Substitutions in a nanobody designed against a HAD hydrolase

The target is a HAD hydrolase (family IA, variant 3) from Pseudoramibacter alactolyticus.

Target sequence: MCTKRRFGRIFSPYYEALGHLPLKPGAAEILSFLKQRNVKIALATSTRAALAQRELADAGIDGYFDIVVGGDMIARSKPAPDIFLSAAKAVQLPPSGCYIIEDSYNGIRAAASANARPIMVPDQVAPDGEMENLAEQILPNLFETRAYLEKQI

Starting nanobody, numbered sequentially along the chain: QVQLVETGGGLVQAGGSLRLSCAASGRTSIFLTMAWFRQAPGTEREFVALISYDGDTYYADSVKGRFVISRDNDKNMAYLQMNSLKSEDTAIYYCGAVKIAWNESLLRAENWVYWGQGTQVTVSS

Predicted starting complex, target first:
């Protein structure tokens, strides 16, 4: 349940009922912005990597992503840093040069443990003092996240 | 969007050689793993060889020592040098690509997303 946290639930089981794979508000805008800035974009998901890549292709958004890392490719799940270390290695960047956008406590713990730059975008769980300590920023949505990154990149 | 185009297939006598090429085009810039699969009539696609972006390779036992996979990342190309060809190498050869780092699940064809149209290789006795 805390396992599909990169880029704000691009894949949600609730979207099957709608007949589409709608993105969270601001997702298309932040992905487009990052692509325009030639920023490498990874999907890190607890599901199988092949399934996730197929779902991105079916949704027509696979072109934004440079790599996909699935839970089947790592030894330890969040809060261990394994998935984010794998993603950073695949794009040939140090984790300290990577922003990680997450909505879960375990996702933020994993990002901090990887020595990356965690940005928390809460969805269903409000941030606490631990999250305020671990996250570089806590932002209310992906529009504000895009605005923040515009100033940093 | 993404297009993979194989070339270099044809008819060759047993013991001969062919070099297959796969050009990847479209707006997608990088494929972490590229591979060759093959399919003979009445069979499923079977794994032949793969290559990671950093040059690591893996081969099916049936082609080890005879086939060499390579890639040119700047041109977004993959190649399969096929030597000492046997009649059992006769098949349609498909180039595959994914944005997934090499792992054992990629030995199965159902885990590949982008495919070429295939190129026929026929090895006569």
């Amino acid at each position: 349940m805390c396992t599909k946290r990169r880029f704000g639930r691009i894949f949600s089981p609730y979207y099957e009922a709608l007949g589409h794979l709608p993105l969270k508000p601001g997702a298309a805008e932040i992905l487009s912005f990052l692509k325009q800035r030639n920023v490498k974009i990874a999907l890190a998901t607890s599901t199988r990597a092949a399934l996730a890549q197929r779902e991105l292709a079916d949704a027509g958004i696979d072109g934004y992503f440079d790599i996909v890392v699935g839970g089947d490719m790592i030894a330890r799940s969040k809060p261990a840093p394994d998935i984010f270390l794998s993603a950073a290695k695949a794009v040939q960047l140090p984790p300290s040069g990577c922003y990680i956008i997450e909505d879960s406590y375990n996702g933020i713990r994993a990002a901090a443990s990887a020595n990356a730059r965690p940005i928390m975008v809460p969805d269903q769980v409000a941030p606490d003092g631990e999250m305020e300590n671990l996250a570089e920023q806590i932002l209310p949505n992906l529009f504000e996240t895009r605005a923040y990154l515009e100033k940093q990149i | 969007q993404v297009q993979l185009v194989e070339t270099g297939g044809g008819l060759v006598q047993a013991g001969g050689s062919l070099r297959l090429s796969c050009a990847a085009s479209g707006r997608t810039s990088i494929f972490l793993t590229m591979a060759w699969f093959r399919q003979a009539p009445g069979t499923e696609r079977e794994f032949v060889a793969l290559i990671s972006y950093d040059g690591d390779t893996y081969y099916a036992d049936s082609v080890k020592g005879r086939f060499v996979i390579s890639r040119d990342n700047d041109k977004n190309m993959a190649y399969l040098q096929m030597n000492s060809l046997k009649s059992e190498d006769t098949a349609i050869y498909y180039c595959g690509a994914v944005k997934i780092a090499w792992n054992e699940s990629l030995l199965r064809a159902e885990n590949w997303v982008y495919w070429g149209q295939g190129t026929q290789v026929t090895v006569s006795s």

All structures here are computed, and every gain, loss or preservation of binding is a prediction rather than a measurement.

1. Q: What does I100V, in the binder's CDR3, do to the starting design? A: It is predicted to be severely damaging. I100 rests against the target's A49, A50, Q53 and M73, whereas the valine variant has no reliable binding pose. Valine is just one carbon smaller, which suggests that this largely nonpolar site needs isoleucine's full reach. The starting sequence remains the working design.

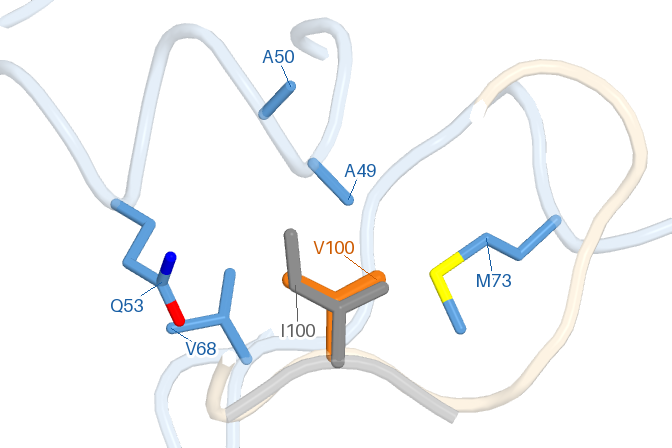
I100V beside target A49, A50, Q53 and M73, with the old side chain gray, the new one orange and target residues blue. Throughout, dashed lines are the polar contacts of just the one model drawn; the description keeps to bonds found in a majority of the models.

2. Q: How does Y114P, at the end of CDR3, fare? A: This substitution is predicted to be highly damaging and is dropped. Y114 hydrogen-bonds to the target's D62, and with proline the complex cannot be modelled with confidence. Proline has no hydrogen-bond donor and also constrains the backbone, so either property could be responsible.

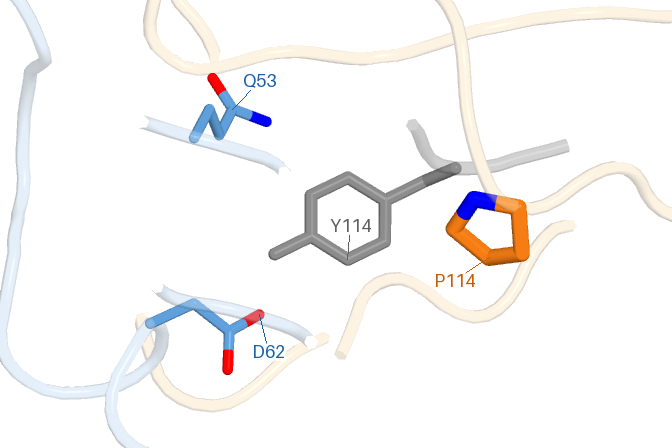
Y114P, laid onto the earlier design's pose, with target Q53 and D62.

3. Q: What follows from E110T in CDR3? A: It is predicted to be tolerated, with little change either way. Both glutamate and threonine hydrogen-bond to the target's R54 through the binder's backbone, which probably explains why the side chain's charge is dispensable. The working design keeps E110.

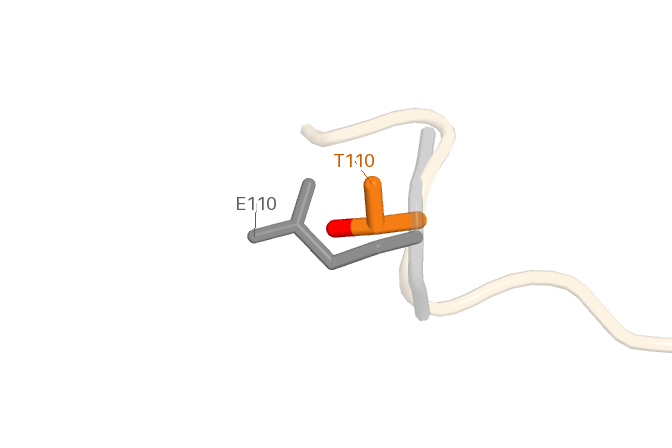
E110T, with no target residue near enough to be drawn.

4. Q: What is the effect of V113L in CDR3? A: The substitution is predicted to be advantageous, and this variant becomes the working design. Valine contacts only Q53 on the target, while the longer leucine also reaches the helical residues R54 and A57. The binder's V98 now meets Q53 too, though W112 loses its backbone hydrogen bond to R54. Broader packing along the helix plausibly outweighs that loss.

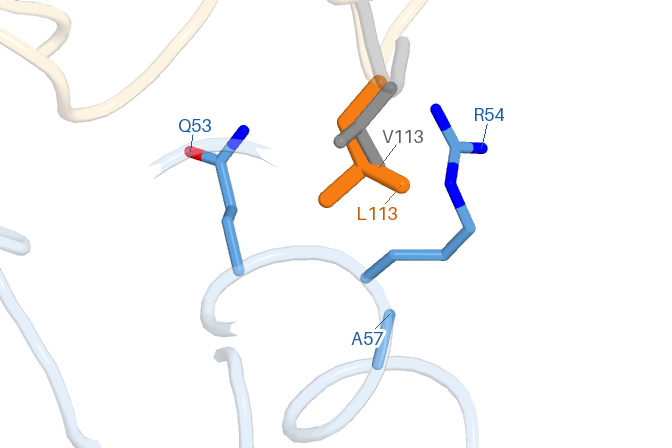
V113L with target Q53, R54 and A57.

5. Q: How does the working design respond to L32N in CDR1? A: The change is predicted to be tolerated, but brings no clear gain and is not kept. Asparagine lies against I67 of a target strand just as leucine does, although the binder's K99 stops packing against D66. This contact apparently does not require a hydrophobic side chain.

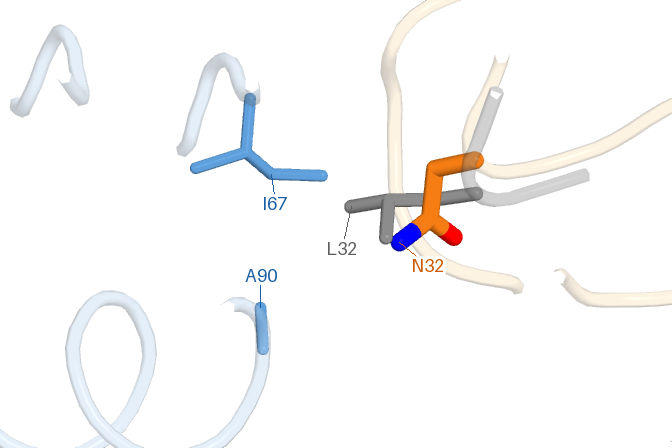
L32N with target I67 and A90.

6. Q: What happens with V98Q in CDR3? A: It is predicted to be very damaging, so valine stays. V98 sits against the target's Q53, and the glutamine variant yields no dependable pose. Glutamine could in principle hydrogen-bond there, but its longer side chain may not fit where a compact, beta-branched one does.

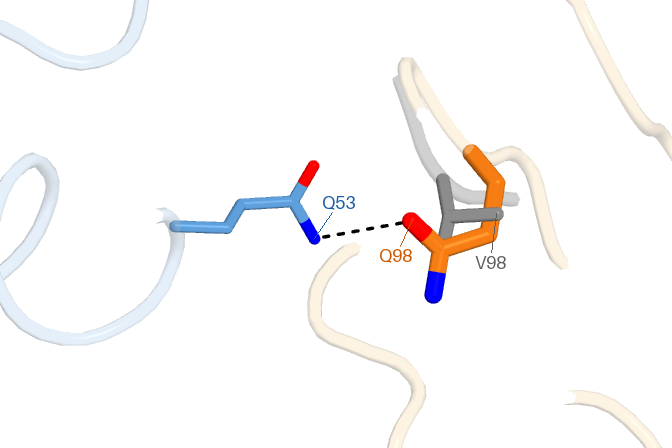
V98Q with target Q53.

7. Q: Where does I100E in CDR3 lead? A: To a variant that is set aside, as the substitution is predicted to be severely damaging. In the working design, I100 nestles against the target's A49, Q53 and M73; with glutamate, the placement of the binder becomes uncertain. Burying a carboxylate beside alanine and methionine would cost it its water without supplying a countercharge.

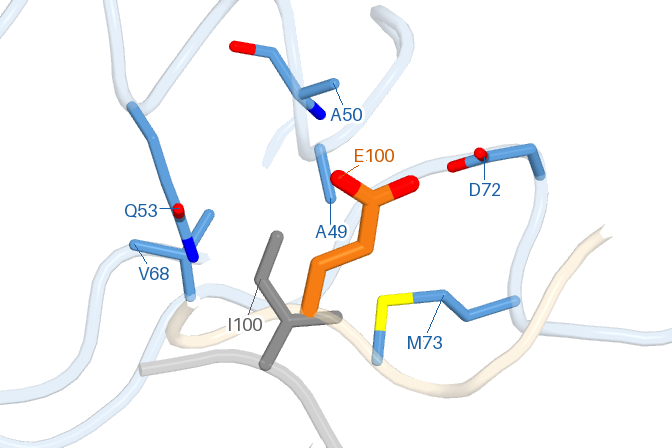
I100E with target A49, A50, Q53, D72 and M73.

8. Q: What does L113E in CDR3 do? A: This change is predicted to be strongly damaging, and leucine is retained. L113 covers the target's Q53, R54 and A57, but no convincing complex emerges with glutamate. Although R54 might seem to invite a salt bridge, the position appears to depend on nonpolar packing against alanine and the carbon stems of the longer side chains.

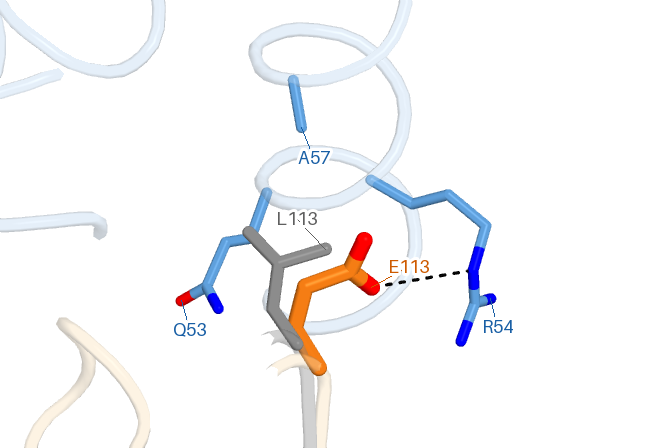
L113E with target Q53, R54 and A57.

9. Q: How does Y114V in CDR3 compare with the working design? A: It is predicted to be highly damaging and is not adopted. Valine cannot make tyrosine's hydrogen bond to the target's D62, and the variant has no trustworthy pose. Since valine and proline both fare badly, the missing hydroxyl or aromatic ring is a likelier cause than proline's rigidity alone.

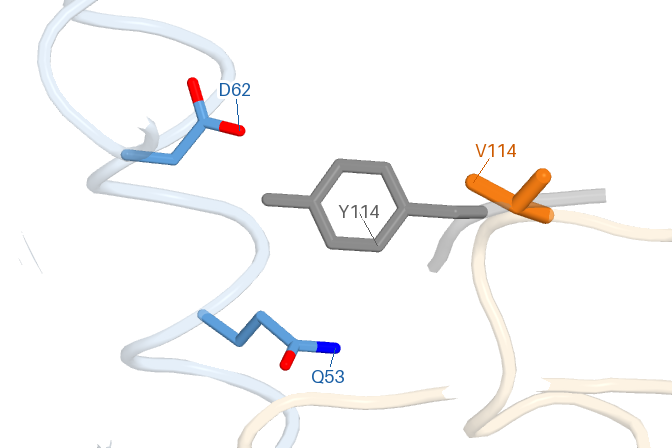
Y114V with target Q53 and D62.

10. Q: What comes of N103F in CDR3? A: Phenylalanine is predicted to be advantageous and joins the working design. Asparagine only grazes the target's M73, whereas the ring settles against both D72 and M73. Methionine is a good partner for aromatic rings, and covering more of it probably accounts for the gain.

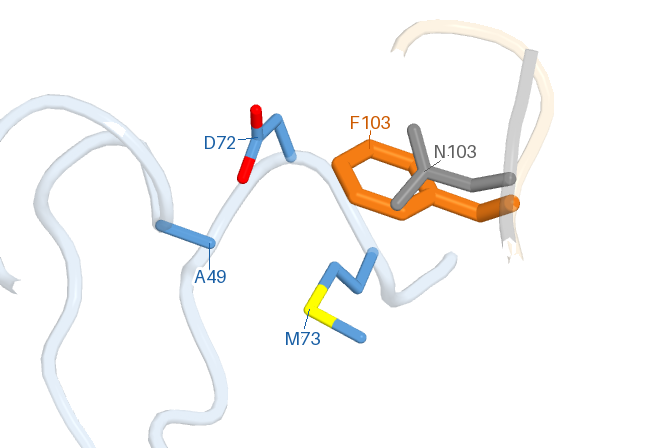
N103F with target A49, D72 and M73.

11. Q: What is the outcome of I100Q in CDR3? A: It is predicted to be severely damaging, so isoleucine remains. The fit of I100 against the target's A49, Q53 and M73 gives way to an unreliable pose. Glutamine is neutral, so charge alone is unlikely to explain the glutamate result. Taken with valine, these variants point to a need for both nonpolar character and sufficient size.

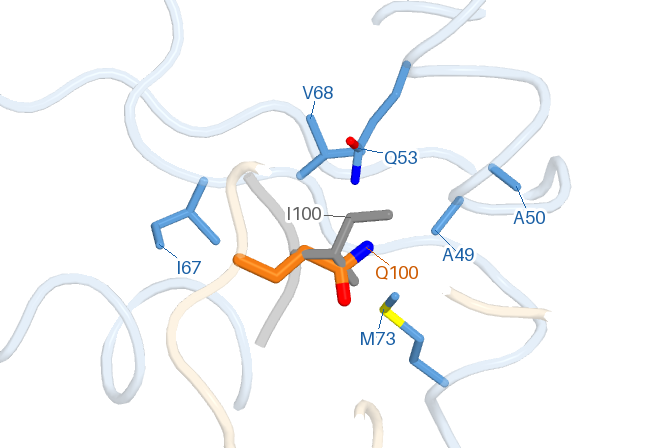
I100Q with target A49, A50, Q53 and M73.

12. Q: What happens when Y58K in CDR2 is combined with A101P in CDR3? A: The pair is predicted to be advantageous, and both are carried forward. Neither residue at binder position 58 touches the target consistently. A101 only brushes the target's M73 and A90, while proline packs against both and against the strand residues I67 and V69. Its ring suits this hydrophobic patch and may steady the loop, but neither substitution is tested alone, so the credit cannot be divided.

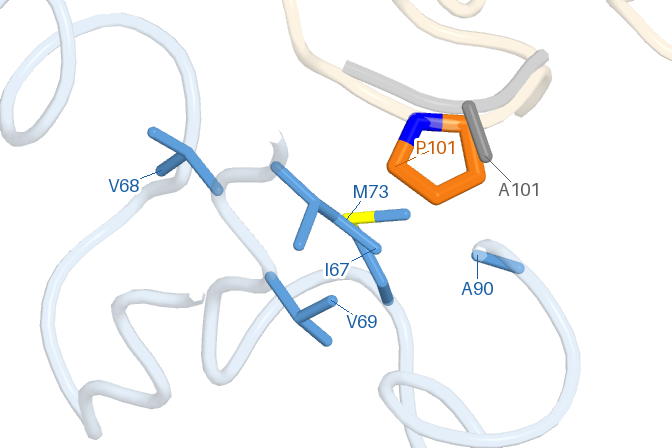
A101P with target I67, V69, M73 and A90.

13. Q: How do L32F in CDR1 and V98L in CDR3 fare together? A: They are predicted to be very damaging, and neither is kept. F32 holds the contact with the target's I67 and adds A90, while L98 largely loses valine's contact with Q53. A poor fit at 98 would agree with the glutamine result, but the bulk of F32 could equally be responsible.

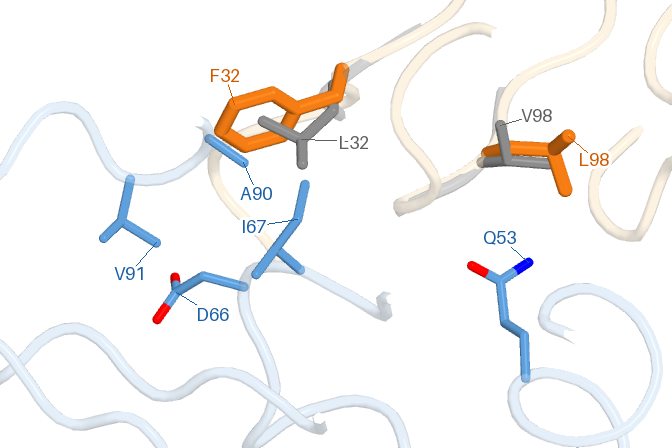
L32F and V98L with target Q53, I67 and A90.

14. Q: What does P101W in CDR3 bring? A: The substitution is predicted to be strongly damaging, so proline stays. Of proline's four target partners, I67, V69, M73 and A90, tryptophan retains only A90. The indole is probably too large to sit in this patch, and proline's backbone constraint is lost as well.

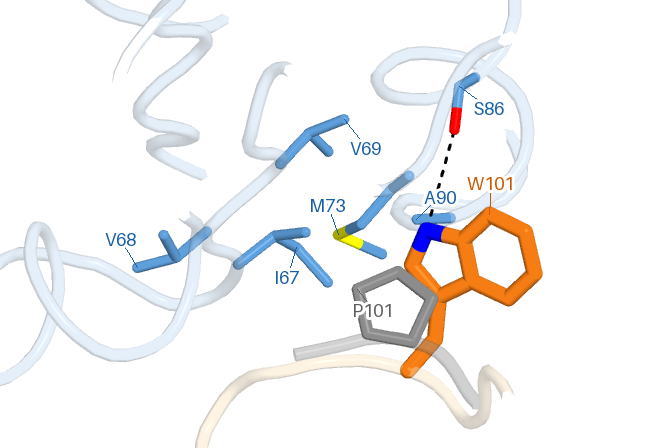
P101W with target I67, V69, M73 and A90.

15. Q: What is the effect of V98T in CDR3? A: Threonine is predicted to be advantageous and enters the working design. Where valine simply packs against the target's Q53, threonine forms a hydrogen bond. The binder's I100 also gains contact with target V68, while E110 loses its backbone bond to R54. Threonine, unlike glutamine or leucine, keeps valine's shape, which likely lets it add a polar contact without crowding.

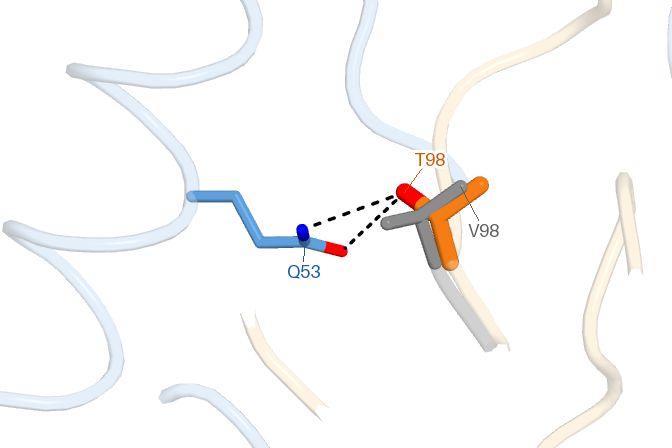
V98T with target Q53.

16. Q: What does L32P in CDR1 do? A: It is predicted to be advantageous and is kept. Proline contacts the target's I67, as leucine and asparagine do, and Y53 in the binder's CDR2 now rests against Q92 in a target loop. The unchanged local contact does not explain the gain; proline may shape CDR1 in a way that helps the neighboring loop approach.

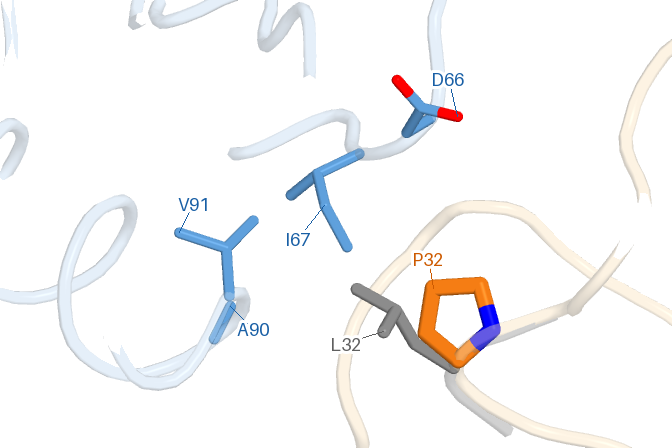
L32P with target D66, I67, A90 and V91.

This last variant is the best overall. It carries L32P, Y58K, V98T, A101P, N103F and V113L, has a confidently modelled interface, and is predicted to be far better than the starting design.

Final sequence: QVQLVETGGGLVQAGGSLRLSCAASGRTSIFPTMAWFRQAPGTEREFVALISYDGDTKYADSVKGRFVISRDNDKNMAYLQMNSLKSEDTAIYYCGATKIPWFESLLRAENWLYWGQGTQVTVSS

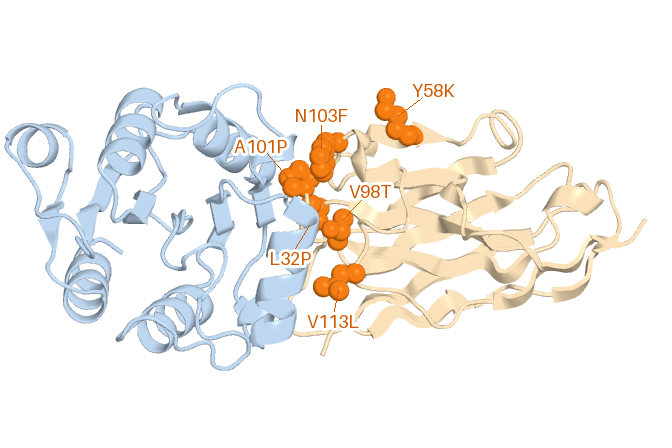
The final complex, with the target pale blue, the binder pale orange and the side chains that differ from the start as orange spheres.

Against this target, the predictions favor an interface carried mainly by CDR3. Its nonpolar center is binder I100 against target A49, A50, Q53 and M73, flanked by a compact proline at 101 over I67, V69 and M73, and an aromatic ring at 103 over A49, D72 and M73. Leucine is preferred at 113, beside target Q53, and proline at 32 in CDR1, beside I67.

The favored polar contacts are a short hydroxyl side chain at binder position 98 for target Q53, and tyrosine at 114 for D62. Binder K99, which is never varied, hydrogen-bonds to the target backbone at D62 and F65, and uses its own backbone to bond with Q53 and the backbone of V68.

The predictions argue against shortening I100 or making it polar, placing an acid at 113, lengthening the side chain at 98, putting a bulky residue at 101, or replacing Y114 with a small nonpolar residue.